A phenylalanine sits on a helix of the target, a Pseudomonas fimbrial expression transcriptional regulator of the PapB/FocB family, in a site that mixes nonpolar and charged side chains. The binder is a 67-residue miniprotein with two helices. All structures and binding effects here come from computation, not measurement.

Target: MSDSKRDLTPGRVDPEQLRRLIGFTGITGEKVIEALHSYFVLGEKQADICRKYGLKKSFVSRKIADINSLSIDIREIAPYYCDHESGS

Starting binder: SKISEEKLEKIIKRIQKRAINNFLDEIIEENGGGSSSEEIEEALEKLKKELKKNIENLKDLVKSFFS

Backbone model:
């Protein structure tokens, strides 16, 4: 796995971490939040999620990408908040 | 000890912009693109206030990712 992209693995994301990520994305629609849970936590396929919730595939794909991009952003800012000097 | 405060601000603004775009997407999805500019402005102000609150708690979010 390349470590230059910290993508979230579908089906393997902790539900509490996903809820926190969503809080920084401005996503508030219950239907969209359930769709993201189905994808990241339960590992369901996008096509099935779109059918289940009546959402457009492009809309769901963009929300998934936003969550992944946020995860990458969090990793990039971690040194400012987890200021754990490793040198000594 | 590698990334400047300038880069931190840029990343924070990117997070906020993404949140604003998502909020607009939900308005469009809910209303079919028919919301008035006044309704959109009011909703954006509420979103910005919530984002400031969430960023104040960002330290805990970062720790939960690496704990």
């Amino acid at each position: 796995m390349s470590d230059s992209k910290r993508d979230l693995t579908p089906g393997r994301v902790d539900p509490e971490q996903l809820r926190r990520l969503i809080g920084f994305t401005g996503i508030t629609g219950e239907k969209v939040i359930e769709a993201l849970h189905s994808y990241f936590v339960l590992g369901e396929k996008q096509a099935d999620i779109c059918r289940k919730y009546g959402l457009k595939k492009s809309f769901v794909s963009r929300k998934i990408a936003d969550i992944n991009s946020l995860s990458i952003d969090i990793r990039e800012i971690a040194p400012y908040y987890c200021d754990h000097e490793s040198g000594s | 000890s590698k990334i400047s405060e300038e880069k931190l601000e840029k990343i924070i603004k990117r997070i906020q912009k993404r949140a604003i775009n998502n909020f607009l997407d939900e308005i469009i999805e809910e209303n079919g693109g028919g919301s008035s500019s006044e309704e959109i402005e009011e909703a954006l102000e509420k979103l910005k206030k919530e984002l400031k609150k969430n960023i104040e708690n960002l330290k805990d979010l970062v720790k939960s990712f690496f704990s």

The binder's first helix runs from the target's Tyr80 past Asp73 to Lys63, while its second covers the target's Phe24, Ile74 and Ile77. Each design makes replacements in the best design so far, initially the starting binder, and is compared with it.

What happens with E26Y, K59R and F65G?

Prediction: Computed binding drops sharply, and no reliable pose emerges. The binder's Glu26 hydrogen-bonds to the target's Thr28 and nearby backbone, Lys59 rests on target Tyr81, and Phe65 covers target Leu21 and Ile74. Glycine removes that cover and tends to destabilize helices, a plausible but unisolated cause.

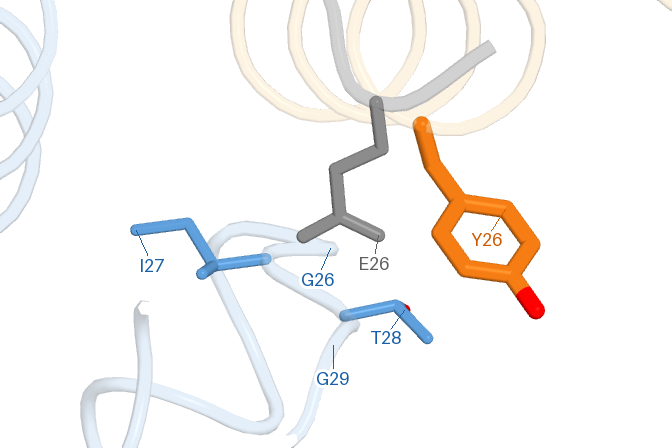
E26Y near target Ile27 and Thr28, with the old side chain gray, the new one orange and target residues blue. In every panel, a dashed line is a polar contact in that particular model; the discussion ignores those that don't recur across predictions.

How do S4A, V62I and F65L fare?

Prediction: Predicted binding is about the same. The binder's Leu65 retains phenylalanine's contact with target Leu21 and Ile74, suggesting that a ring is optional here. Binder Ile62 trades target Ile77 and Cys82 for Tyr81, and Ala4 reaches target Tyr80. The starting binder stays.

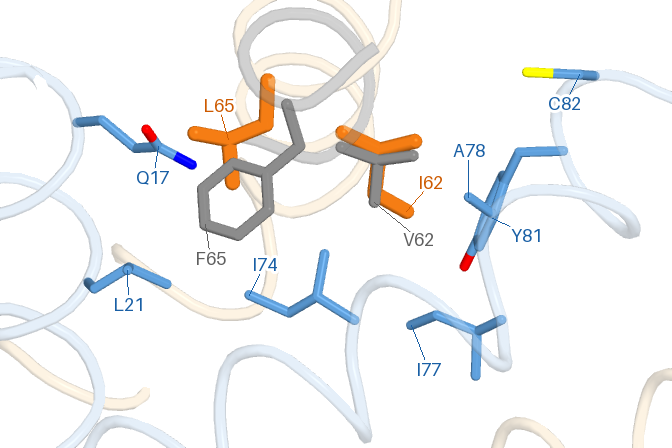
F65L and V62I among target Leu21, Ile74, Ala78 and Tyr81.

What follows from R14Y and D60K?

Prediction: The design is predicted to bind far worse, and its placement is uncertain. The binder's Arg14 forms salt bridges with target Asp73 and Glu76, which neutral tyrosine cannot reproduce. Binder Asp60 only grazes target Arg20, though a lysine there might repel it.

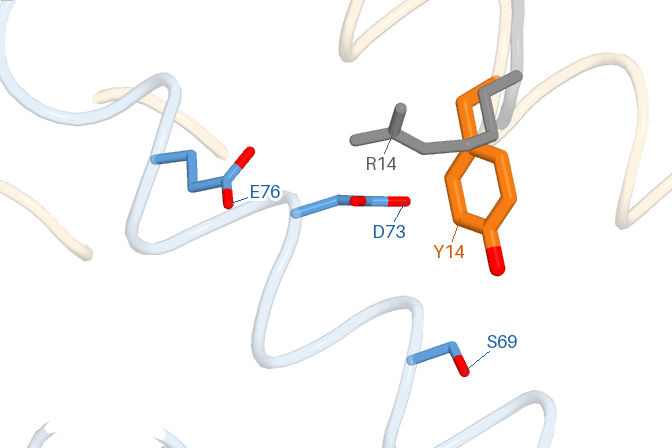
R14Y laid onto the earlier pose, near target Asp73 and Glu76.

What about D25A, K59R and L61R?

Prediction: Predicted binding is weaker, without a dependable pose. Alanine gives up binder Asp25's salt bridges to target Arg62 and Lys63, while position 59 stays positive. Binder Leu61 lies against target Phe24, Ile74 and Arg20, where arginine would probably bury a charge beside a like charge.

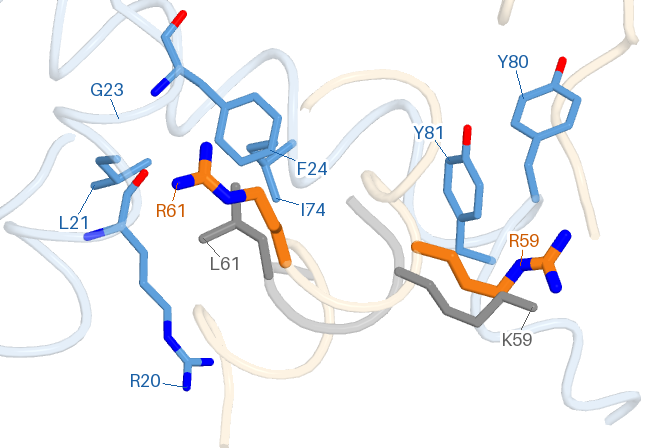
L61R and K59R laid onto the earlier pose, near target Arg20, Phe24 and Tyr81.

Where do I3Y, A19L and L47H lead?

Prediction: Computed binding holds roughly level. The binder's Tyr3 adds target Pro79 to its Tyr80 contact, and Leu19 spreads from target Thr25 onto Phe24 and Gly26. Binder His47 loses leucine's faint touch on target Gly26. The added contacts bring no clear gain, and nothing carries forward.

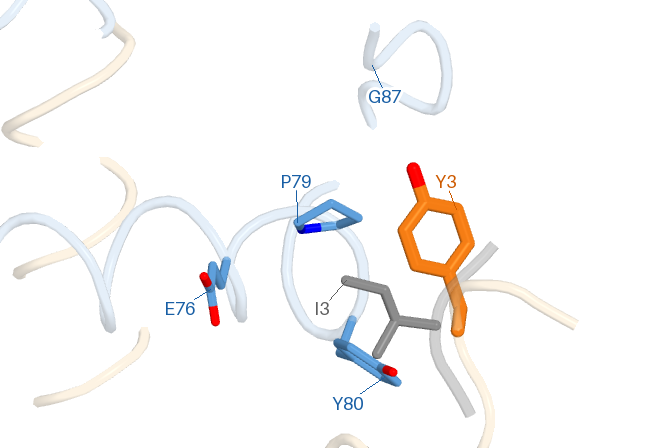
I3Y beside target Pro79 and Tyr80.

What do L8F and F66Q do?

Prediction: Predicted binding hardly moves. The binder's Phe8 meets target Ile77, Tyr80 and Tyr81 just as leucine does, so the extra bulk finds no new partner. Binder Gln66 only brushes target Ala78, on which phenylalanine rests. Neither replacement is kept.

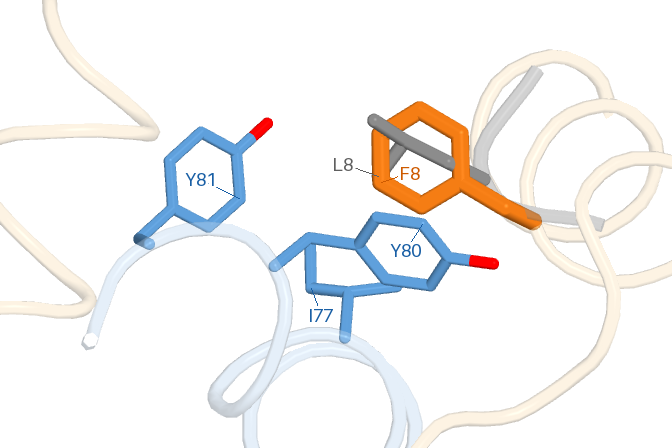
L8F against target Ile77, Tyr80 and Tyr81.

How does a design with R18N and D25M compare?

Prediction: It is predicted to bind worse. The binder's Arg18 lies along target Asp66 and Ser69 and pairs with Asp73; short, neutral asparagine loses all of this. Binder Met25 exchanges salt bridges for packing against target Phe59 and Arg62. Binder Arg14 also releases target Glu76, so weakened pairing with the target's acids is a likely cause.

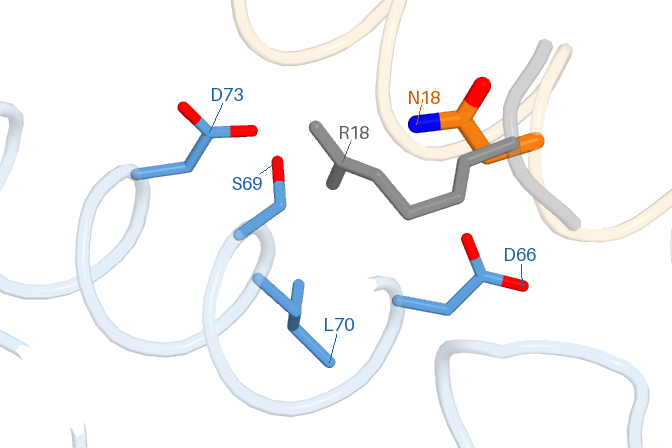
R18N near target Asp66, Ser69 and Asp73.

What is the effect of S4W and N22K?

Prediction: Computed binding falls steeply, leaving no trustworthy pose. The binder's Asn22 hydrogen-bonds to target Lys63, Asp66 and the Thr25 backbone. A long, positive lysine may fit poorly beside the target's own lysine. Binder Ser4 has no steady partner, but bulky tryptophan could contribute too.

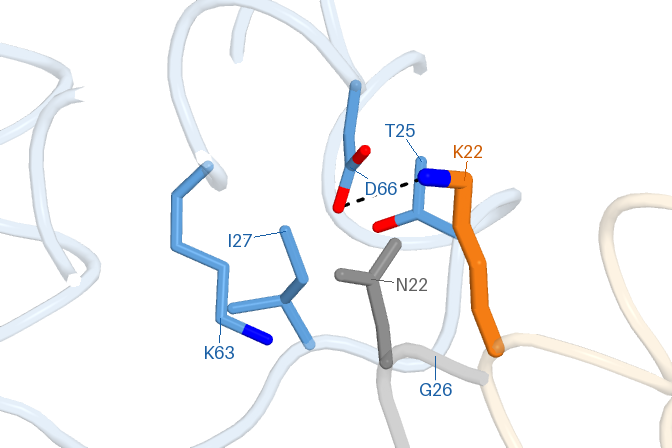
N22K among target Thr25, Lys63 and Asp66.

What comes of I3L and L61K?

Prediction: Predicted binding is much weaker, and the pose is unresolved. Binder position 3, beside target Tyr80, changes conservatively and has already accepted tyrosine. Suspicion therefore falls on binder Lys61, which, like arginine, brings positive charge to a spot bordered by target Phe24, Ile74 and Arg20.

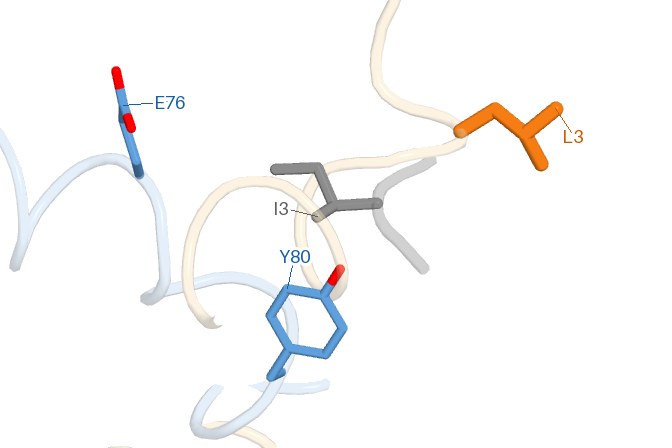
I3L laid onto the earlier pose, near target Glu76 and Tyr80.

Do K7P and I11V change anything?

Prediction: Computed binding is essentially unchanged. The binder's smaller Val11 keeps isoleucine's contacts with target Asp73 and Ile77. Binder position 7 merely skims the target, at Glu76 before and Tyr80 after, and proline may be tolerable so near the helix's start. The starting binder remains the best design so far.

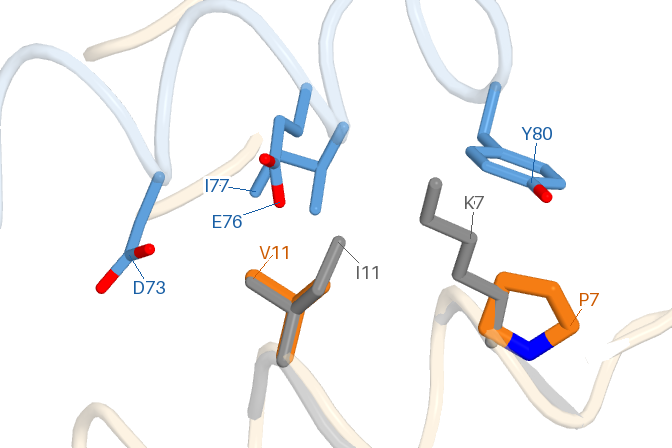
I11V and K7P near target Asp73, Glu76, Ile77 and Tyr80.

How do I3A and F65Y play out?

Prediction: The design is predicted to bind about as well. The binder's Ala3 leaves target Tyr80, but Ser4 takes up that contact. Binder Tyr65 loses target Leu21, keeps Ile74 and hydrogen-bonds to Gln17 and Ser71, possibly an even trade. Neither replacement carries forward.

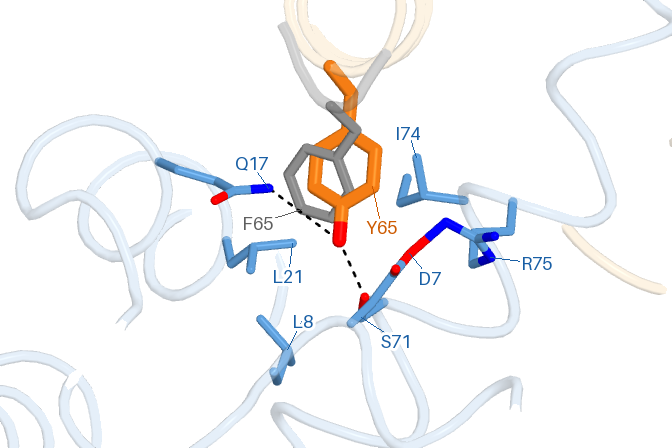
F65Y among target Gln17, Leu21, Ser71 and Ile74.

What results from L8F with N54Y?

Prediction: Predicted binding again stays close to the start, which is retained. The binder's Phe8 keeps leucine's partners. Binder Tyr54 stays against target Phe24 and moves its hydrogen bond from the backbone of target Gly23 to that of Phe24, apparently swapping like for like.

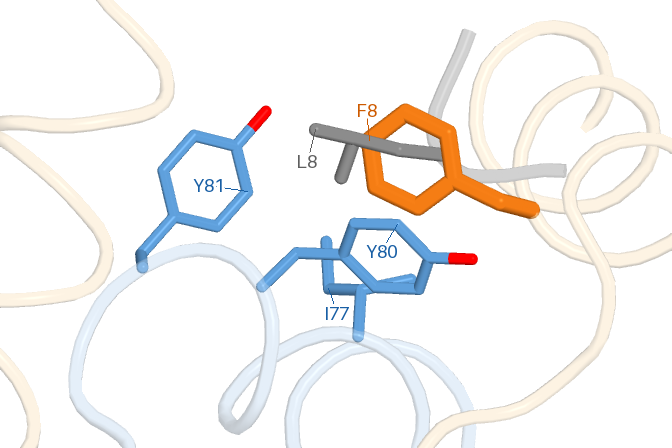
L8F beside target Ile77, Tyr80 and Tyr81.

What happens with S4W and F65K?

Prediction: The pair is expected to hurt binding, and no convincing pose appears. Binder position 65, against target Ile74, accepts leucine and tyrosine, so it may need uncharged bulk that lysine and glycine lack. However, binder Trp4 now appears in a second weakened design and cannot be cleared.

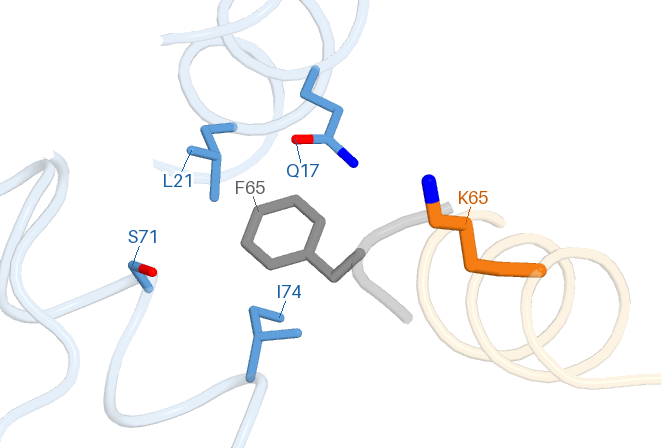
F65K laid onto the earlier pose, near target Leu21 and Ile74.

How do R14K, I55T and D60E compare?

Prediction: Computed binding shows little change, so none is kept. The binder's Lys14 preserves the salt bridge to target Asp73, though not to Glu76. Set beside the tyrosine result, this suggests that positive charge matters here. Binder Thr55 leaves target Phe24 and Glu60 leaves target Arg20, with no evident net cost.

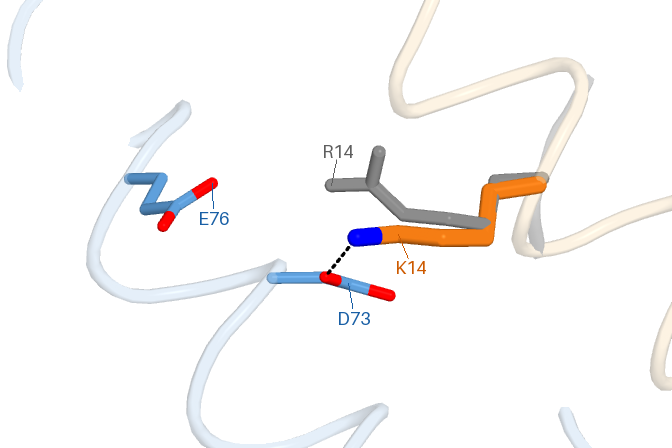
R14K near target Asp73 and Glu76.

What about I15Y and A19E?

Prediction: The design is predicted to bind much worse and cannot be placed with confidence. The binder's Ile15 fits against target Leu70 and Asp73, where tyrosine may be too large. Binder position 19, against target Thr25, accepts leucine, so glutamate's charge seems more suspect than its size. Either replacement could be responsible.

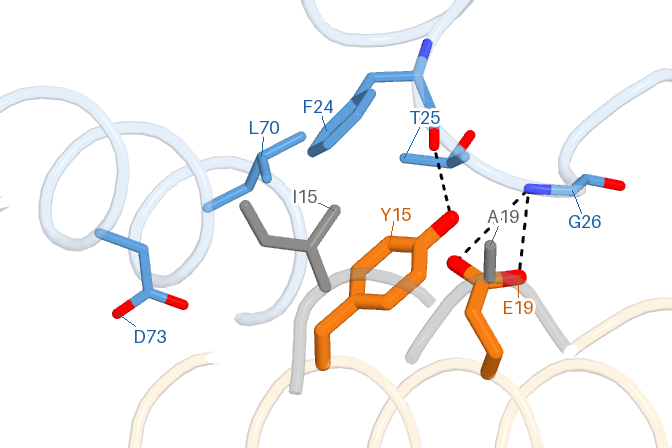
I15Y and A19E near target Thr25, Leu70 and Asp73.

What do L61F and F66Y do?

Prediction: Computed binding rises sharply. The binder's Phe61 keeps leucine's contacts with target Arg20, Phe24 and Ile74 and extends to Gln17 and Leu21, apparently filling this largely nonpolar patch more fully. Binder position 66 moves from target Ala78 onto Ile74 and Arg75, where the tyrosine, now bearing a hydroxyl, also hydrogen-bonds to Gln17 and Ser71. Binder Lys7 gains a salt bridge with target Glu76. The replacements' shares cannot be separated, and both enter the new best design so far.

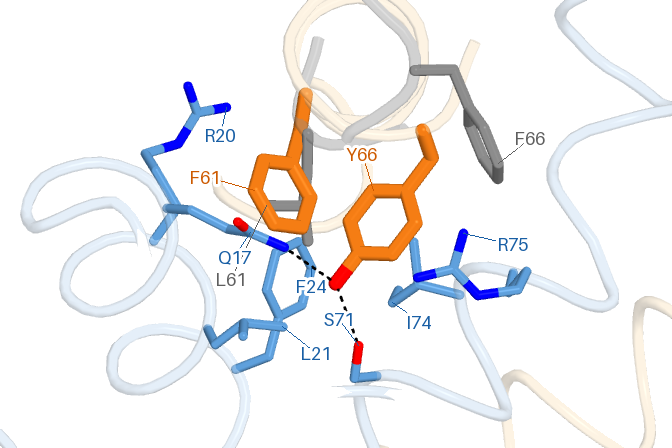
F66Y and L61F among target Gln17, Leu21, Phe24, Ser71 and Ile74.

Where do L8V, D25L and K59R lead?

Prediction: Predicted binding is stronger, and all three carry forward. The binder's Val8 still touches target Ile77 and Tyr80. Binder Arg59 remains on target Tyr81, hydrogen-bonds to its backbone and reaches Glu85. Binder Leu25 gives up the salt bridges to target Arg62 and Lys63, so these appear dispensable here. That suggests the earlier losses involving D25A, D25M or K59R arise from accompanying replacements, although the background now differs.

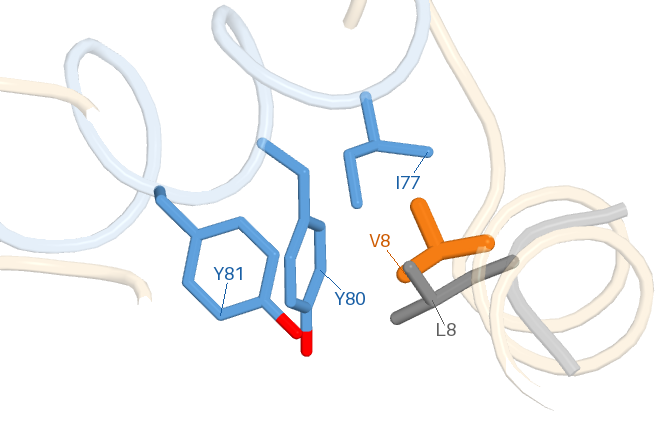
L8V beside target Ile77, Tyr80 and Tyr81.

What follows from N22I and L47F?

Prediction: The pair is expected to help binding and is kept. The binder's Ile22 replaces a hydrogen bond to target Asp66 with packing against Thr25 and Asp66. Binder Phe47 settles on target Phe24 and Thr25, whereas leucine only grazes Gly26. Together they plausibly enlarge the nonpolar cover around target Thr25.

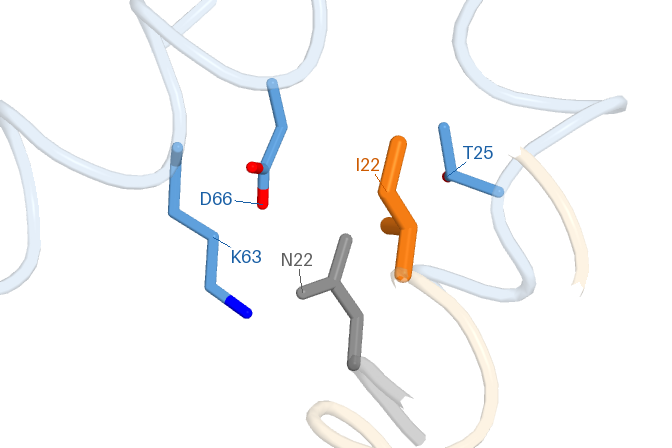
N22I among target Thr25, Lys63 and Asp66.

This design is the best overall. It carries L8V, N22I, D25L, L47F, K59R, L61F and F66Y, has a confidently modelled interface, and is predicted to bind far better than the start.

Final binder: SKISEEKVEKIIKRIQKRAINIFLLEIIEENGGGSSSEEIEEALEKFKKELKKNIENLRDFVKSFYS

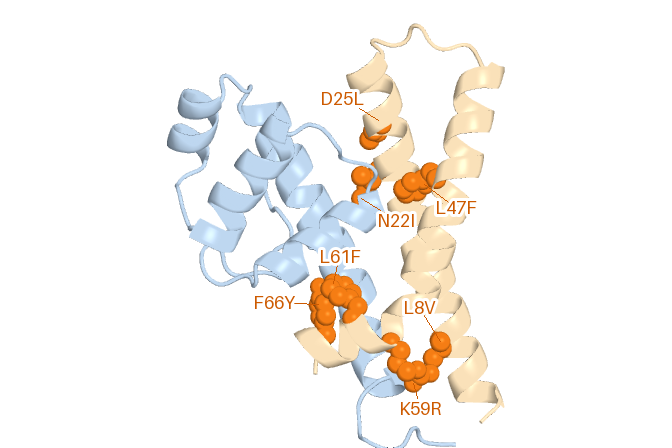
The final complex, with the target pale blue, the binder pale orange and changed side chains as orange spheres.

The predictions favor nonpolar cover over the target's Leu21, Phe24, Thr25, Ile74 and Ile77. On the binder, that means phenylalanine at 61 and 47, aliphatic side chains at 11, 15, 22, 58 and 62, and uncharged bulk at 65. They also favor binder Tyr66 hydrogen-bonding to target Gln17 and Ser71, arginine at 59 against target Tyr81, and positive residues at 14 and 18 facing target Asp73 and Glu76. Binder positions 3 and 8 look permissive.

The predictions disfavor positive charge at binder position 61, glycine or lysine at 65, and loss of charge at 14 or 18. Trp4, Tyr15, Glu19, Lys22 and Tyr26 on the binder also warrant caution. Because every design combines replacements, each of these preferences remains an inference.